A nanobody against ribosome hibernation promoting factor

The starting design was a 116-residue nanobody that lay across the beta strands of its target, ribosome hibernation promoting factor from Bdellovibrionota.

Target sequence: MTLNISFKHLDPTDAIKNYTSEKSEKLRKYFNGKTAISWNFTVEKANHIAHCHLIGNNMNYFGEATTTDLYASIDLAIDKIETQLRKHKEKIKNHHKQAKETNEEESS

Starting nanobody: EVQLVESGGGLVQPGRSLTLSCAASGFTVSSYFLGWYRQAPGKQRELVAAIINGFLFYFDSVKGRFTISRDNAKNSIYLQMNSLRPEDTALYYCAAGSQYTYDLYWGQGTQVTVSS

Computed backbone of the complex, before any changes:
Amino acid sequence: MTLNISFKHLDPTDAIKNYTSEKSEKLRKYFNGKTAISWNFTVEKANHIAHCHLIGNNMNYFGEATTTDLYASIDLAIDKIETQLRKHKEKIKNHHKQAKETNEEESS
Amino acid sequence: EVQLVESGGGLVQPGRSLTLSCAASGFTVSSYFLGWYRQAPGKQRELVAAIINGFLFYFDSVKGRFTISRDNAKNSIYLQMNSLRPEDTALYYCAAGSQYTYDLYWGQGTQVTVSS
């Protein structure tokens, strides 16, 4: 898992980098291959925006959240990505069942 | 309609260089995700290099040897491959993604063969 973290209008800290890395690592269980994660953090007045773009399993995934607390924004963005990953995993399972009925082997 | 067309593949000796090109149409290469993948025979397609929101990503096997770039004026994506090794032999695919869908757009691929 390759991670990039970018900051705009706020100073980087080890605490934010470590928290983001730990939360991003929990997404590893959804992937069997090379994964790239790009986080962009920005602050606009009281708004702390966390945007995450994840590439894995040959697919795009996105999560963005805005709150008054960057750590809460990170948590919400992760939740949005996990929801997408679970929905995609269910679509793959349904495709396997349909392909089995049609004698198709296209699933990954 | 989005189209990606790869070119620049060929047969080369170990240690040599190649530049792959990917001409895009139906979208702008200033888009959110641009990437190069490769697939060796009998193996899964794997991400080699990517541009994600302006950041460059390289996977360990190609770090220091490959460089991904884009040219917005030509609407094109490039992969400069230096110090090529036999294990780099694969069909190389250009890929692009929008912020609106899970699926990626793919080219048809260009073959790179590295052998003595």

Residues are numbered sequentially along each chain, not by an antibody scheme. The nanobody's second binding loop, CDR2, set Ile52, Phe55, Phe57 and Phe59 against the strands around target Asn4, Ala36 and Ser38. Phe33 of CDR1 rested on target Ile55, CDR3 hydrogen-bonded to target Asn60, and framework Glu46 formed a salt bridge with target Lys34. All structures and changes in binding came from computation, not measurement.

The first step changed tyrosine 102 to asparagine in CDR3 and was predicted to be highly advantageous. Tyrosine had paired backbones with target Asn60 and leaned on target Tyr61 and Gln84. Asparagine kept the pairing and the Tyr61 contact while adding hydrogen bonds to Asn60 and Gln84, suggesting that a compact amide suited these polar neighbors better than a ring. This variant became the current lead.

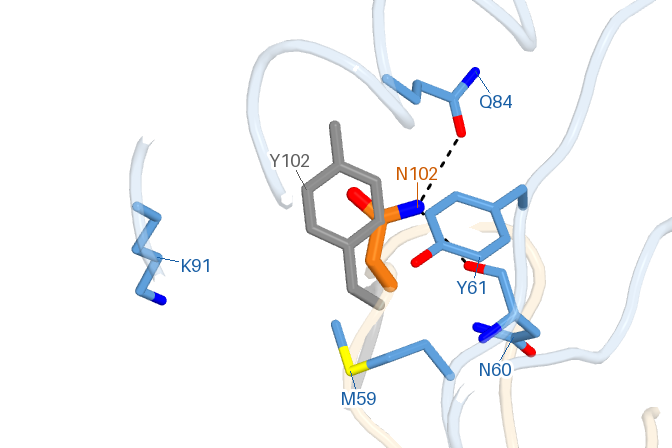
Tyrosine 102 (gray) to asparagine (orange), with target residues including Asn60, Tyr61 and Gln84 in blue. In every panel, a dashed line is a polar contact in that particular model; the description keeps to bonds found in a majority of the models.

Changing glutamine 99 to histidine and leucine 104 to phenylalanine came out far behind in the prediction. Glutamine had touched target Phe62, and leucine target Asn58, Met59 and Asn60. The variant could not be placed reliably, so contacts offered no explanation.

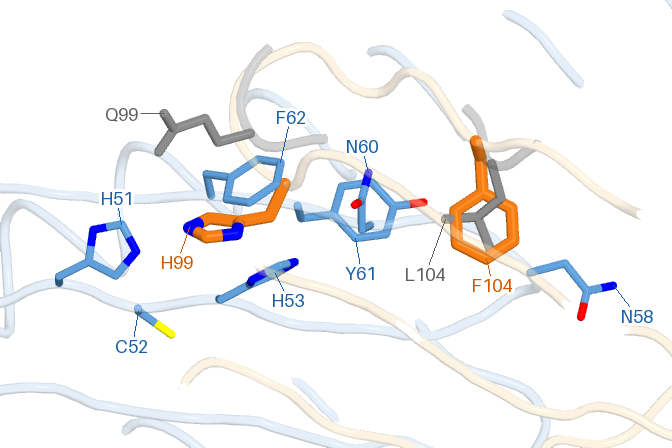
Glutamine 99 to histidine and leucine 104 to phenylalanine, overlaid on the earlier pose near target Asn58, Asn60 and Phe62.

In CDR2, phenylalanine 55 to asparagine with phenylalanine 59 to alanine was predicted to be damaging. Position 55 traded packing against target Asn4 and Ser6 for a hydrogen bond to target Ser38. Alanine gave up the ring's hold on target Thr2, Lys34, Thr35 and Ala36, and the nanobody's Phe57 also lost contacts, as though the loop had loosened.

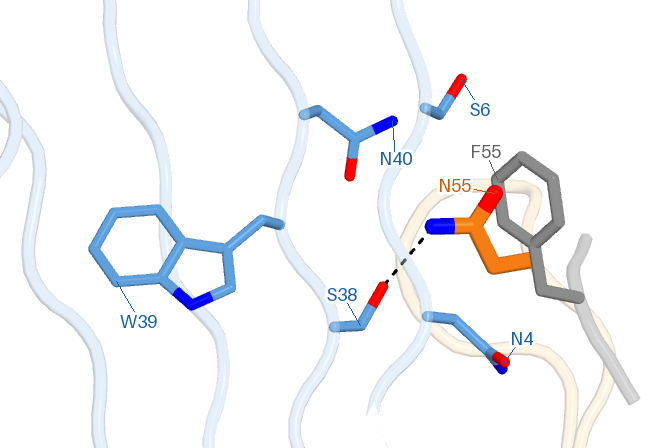
Phenylalanine 55 to asparagine, near target Asn4, Ser6 and Ser38.

The single replacement of serine 98 to tyrosine came out behind in the prediction. Serine had grazed target Asn60 and Phe62, whereas tyrosine found no lasting partner. Despite new contacts elsewhere, CDR3 lost two hydrogen bonds to Asn60 and its packing against Phe62, perhaps because the ring displaced the loop.

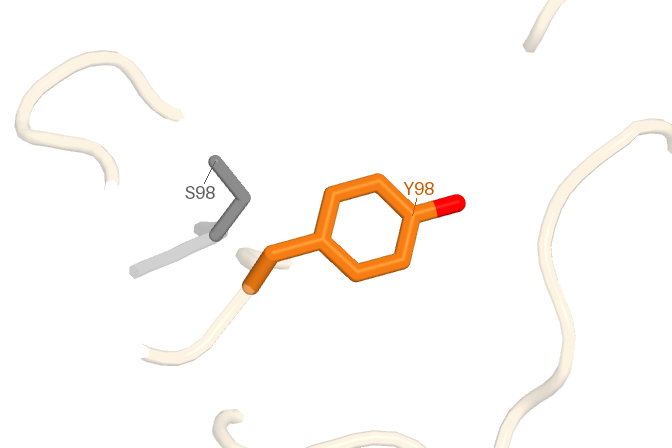
Serine 98 to tyrosine, with no target residue near enough to draw.

Combining phenylalanine 33 to tryptophan with serine 98 to tyrosine was predicted to be damaging. Tryptophan extended beyond target Ile55 to hydrogen-bond with target His53 and Asn60, which the tyrosine only brushed. The nanobody's Asn102, however, lost its backbone pairing with Asn60, a loss that may have outweighed those gains.

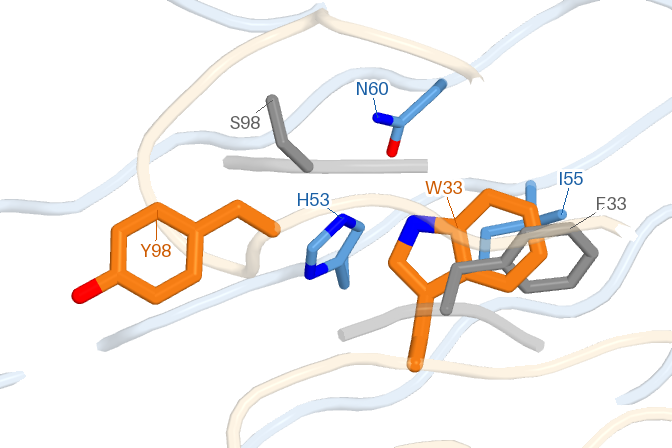
Phenylalanine 33 to tryptophan and serine 98 to tyrosine, beside target His53, Ile55 and Asn60.

The next step, threonine 101 to serine with asparagine 102 to tyrosine, fell behind the current lead in the prediction. Serine preserved the backbone hydrogen bond to target Asn60, but tyrosine surrendered asparagine's extra bonds to target Asn60 and Gln84. Given the first step, position 102 was the likelier cause.

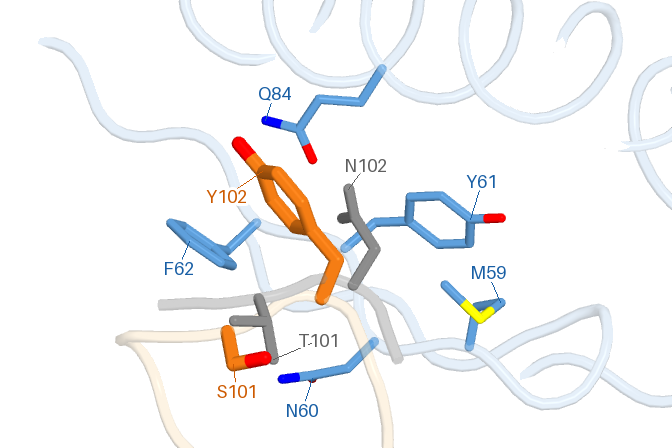
Threonine 101 to serine and asparagine 102 to tyrosine, near target Asn60, Tyr61 and Gln84.

Asparagine 102 to glycine, together with aspartate 103 to glutamate, was predicted to be severely damaging. No dependable arrangement of the complex emerged. Aspartate had only skimmed target Met59 and Asn60, so removal of the hydrogen-bonding amide at 102 was the more plausible, though unisolated, cause.

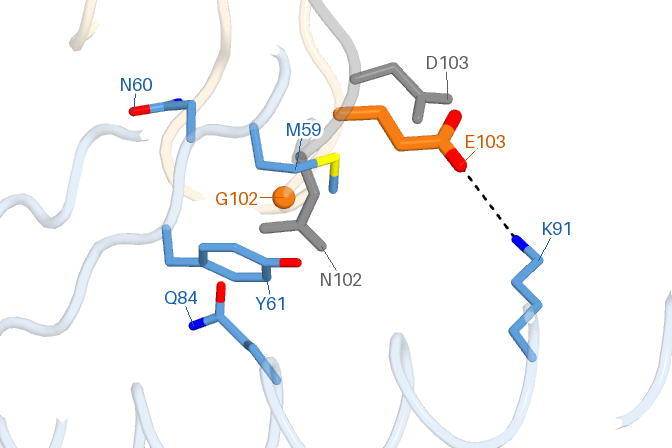
Asparagine 102 to glycine and aspartate 103 to glutamate, with target Met59, Asn60 and Gln84.

When phenylalanine 59 was changed to tyrosine, the design came out behind in the prediction. Of the ring's target partners, Thr2, Lys34, Thr35 and Ala36, only Lys34 remained, and the nanobody's Asn102 lost a hydrogen bond to target Asn60. The added hydroxyl may have kept the ring from settling against the strands.

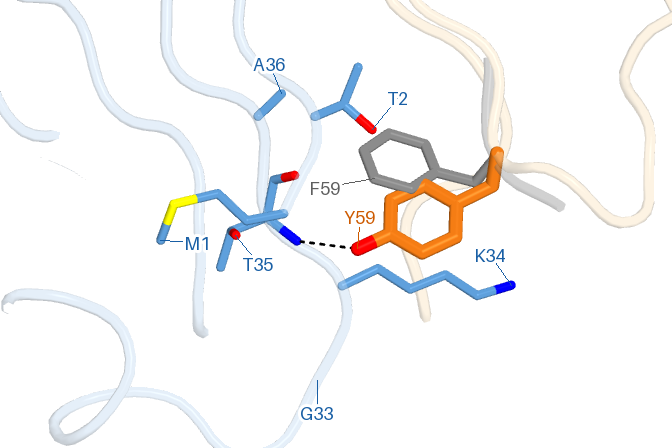
Phenylalanine 59 to tyrosine, beside target Thr2, Lys34, Thr35 and Ala36.

Changing asparagine 102 to proline was predicted to be highly damaging. The network with target Asn60, Tyr61 and Gln84 dwindled to a faint touch on Asn60. Proline has neither a backbone NH nor a side-chain amide, which probably cost both the pairing that tyrosine had managed and the bonds that asparagine had added.

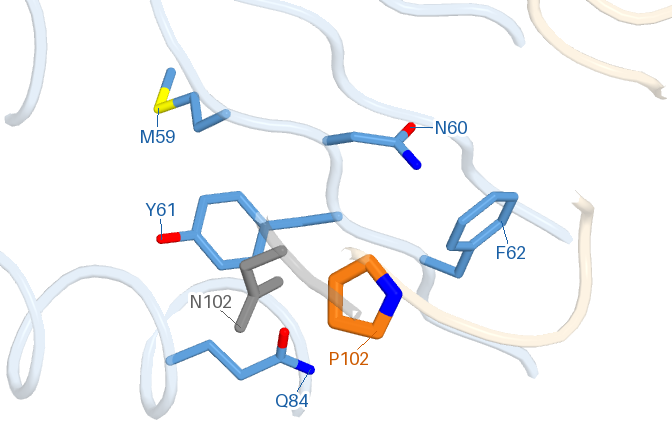
Asparagine 102 to proline, near target Asn60, Tyr61 and Gln84.

Phenylalanine 55 to tyrosine with glutamine 99 to phenylalanine came out far behind in the prediction. Tyrosine kept target Asn4 but lost target Ser6, while position 99 shifted from target Phe62 to His53. Contacts with target Ala36 and Asn60 also thinned, hinting at a wider disturbance that could not be assigned to either replacement.

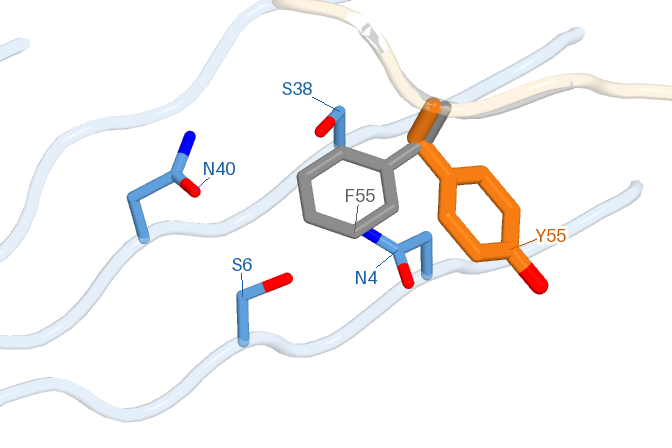
Phenylalanine 55 to tyrosine, with target Asn4, Ser6, Ser38 and Asn40.

Pairing asparagine 102 to proline with leucine 104 to arginine was predicted to be severely damaging. Both original residues had gripped the segment around target Asn60, and the variant's placement was uncertain. Proline had already fared poorly alone, so little could be learned about arginine.

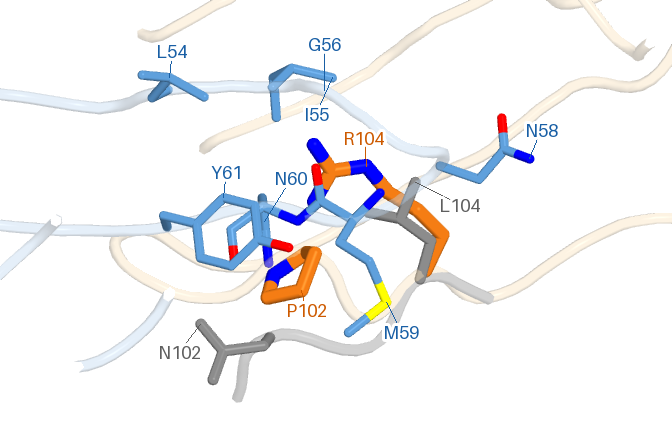
Asparagine 102 to proline and leucine 104 to arginine, overlaid on the earlier pose near target Asn58, Met59 and Asn60.

Back in CDR2, isoleucine 52 to threonine and phenylalanine 57 to tryptophan left the design far behind in the prediction. The original pair had covered a broad patch including target Ala36 and Ser38. A smaller polar residue beside a larger ring may have spoiled that fit, but no trustworthy complex was available to show it.

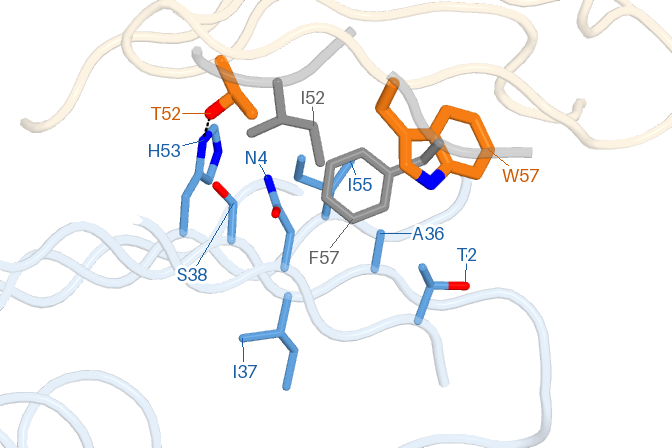
Isoleucine 52 to threonine and phenylalanine 57 to tryptophan, near target Ala36, Ser38 and Ile55.

Aspartate 103 to proline with leucine 104 to lysine was predicted to be strongly damaging. The nanobody had no well-defined position on the target. Proline could have constrained the loop, and lysine put a charge where leucine had packed along target Asn58 to Asn60, but neither effect was isolated.

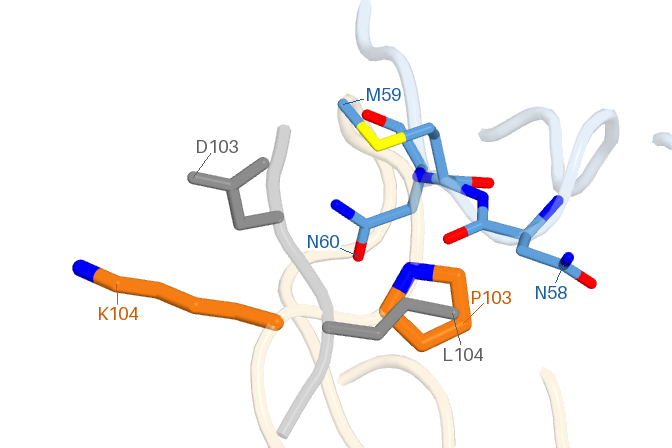
Aspartate 103 to proline and leucine 104 to lysine, overlaid on the earlier pose beside target Asn58, Met59 and Asn60.

Glutamine 99 to lysine with aspartate 103 to glutamate came out ahead in the prediction. Lysine lay against target Phe62 as glutamine had, and glutamate, like aspartate, only skimmed target Met59 and Asn60. The contacts did not explain the gain. Both replacements joined Asn102 in the current lead.

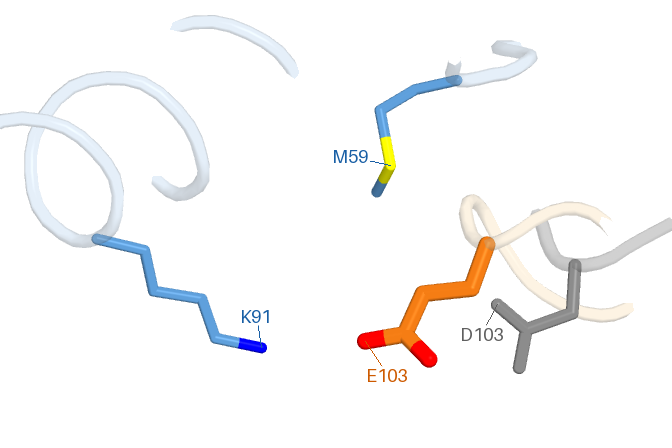
Aspartate 103 to glutamate, near target Met59 and Lys91.

Changing phenylalanine 33 to alanine and phenylalanine 55 to asparagine was predicted to be advantageous, and both were carried forward. Where Phe55 had simply rested on target Asn4 and Ser6, asparagine hydrogen-bonded to target Ser6 and Ser38 and to the backbone of target Asn4 and Trp39. Position 33 moved from target Ile55 to His53, while framework Tyr37 and Leu47 gained contacts with target Gly56 and Ile55, respectively, although Asn102 lost one bond to target Asn60. Removing two rings may have let the nanobody sit closer. Asn55 had earlier fallen behind alongside Ala59, so its value probably depended on its neighbors.

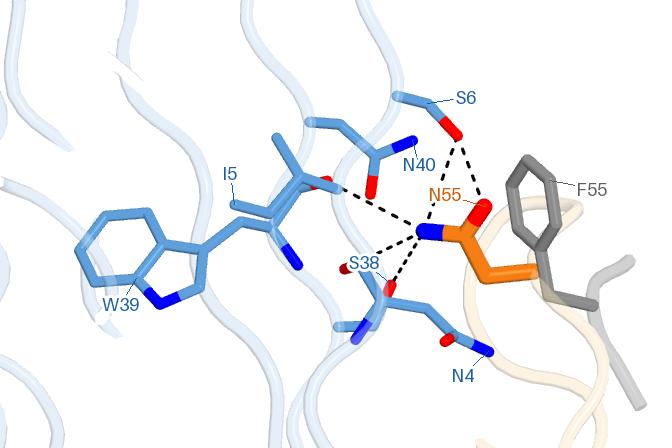
Phenylalanine 55 to asparagine, among target Asn4, Ser6, Ser38 and Trp39.

With isoleucine 52 to tyrosine and serine 98 to histidine, the design came out far behind the current lead in the prediction. Tyrosine kept target His53 and reached Phe62 but abandoned target Ala36, Ser38 and Ile55. Histidine lost serine's backbone hydrogen bond to target Asn60. Nearby CDR2 bonds to target Asn4 and Asn40 also disappeared, consistent with crowding by the larger side chains.

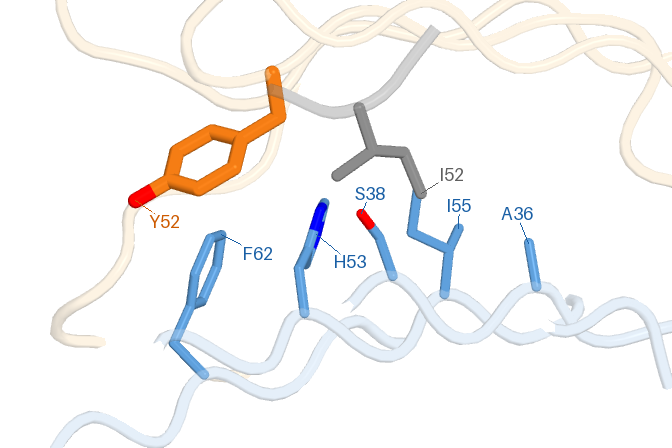
Isoleucine 52 to tyrosine, near target Ala36, Ser38, His53, Ile55 and Phe62.

Phenylalanine 59 to alanine with threonine 101 to serine was predicted to be damaging. Serine kept the backbone bond to target Asn60, but alanine retained only target Lys34 of the ring's partners. The framework also lost its salt bridge to Lys34 and its hold on target Gly56. The missing ring seemed the likelier cause, although neither replacement was tried alone.

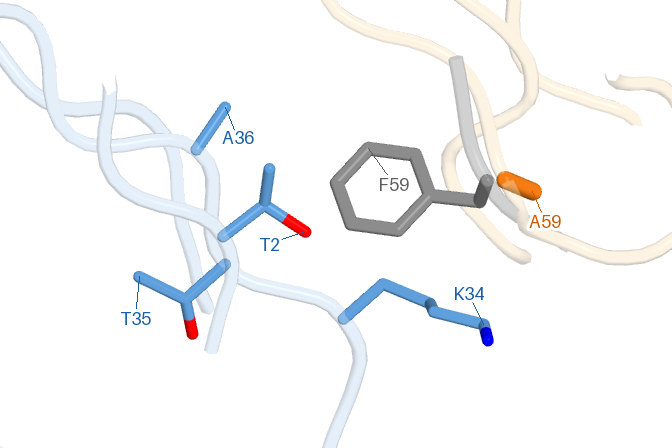
Phenylalanine 59 to alanine, beside target Thr2, Lys34, Thr35 and Ala36.

The best design of the series carried Ala33, Asn55, Lys99, Asn102 and Glu103. It came out far ahead of the start in the prediction, with a confidently modelled interface.

Final nanobody: EVQLVESGGGLVQPGRSLTLSCAASGFTVSSYALGWYRQAPGKQRELVAAIINGNLFYFDSVKGRFTISRDNAKNSIYLQMNSLRPEDTALYYCAAGSKYTNELYWGQGTQVTVSS

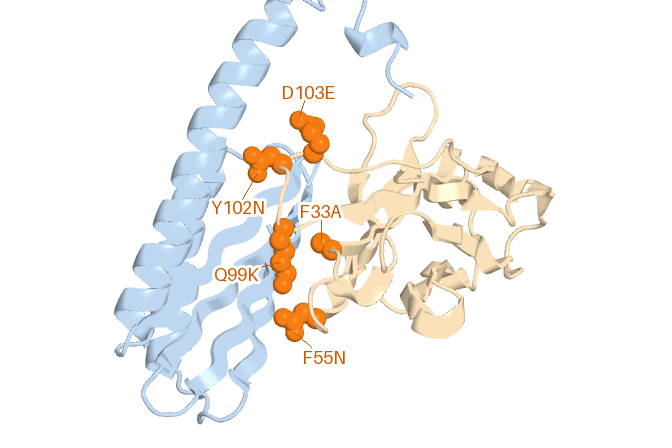
The whole final complex, with the target pale blue, the nanobody pale orange and side chains that differ from the start as orange spheres.

Against this target, the predictions favored compact hydrogen-bonding side chains at two polar sites: Asn102 facing target Asn60 and Gln84, and Asn55, accompanied by a small Ala33, facing target Ser6 and Ser38. They favored retaining hydrophobic Ile52, Phe57 and Phe59 over the strands around target Ala36, Leu104 along target Asn58 to Asn60, and a small serine at 98. Lys99 and Glu103 were favored as a pair, for reasons the contacts left open. Single replacements argued against proline or tyrosine at 102 and tyrosine at 59 or 98. Paired replacements argued, less directly, against altering Ile52, Phe57 or Leu104, shrinking Phe59, or placing a ring at 99.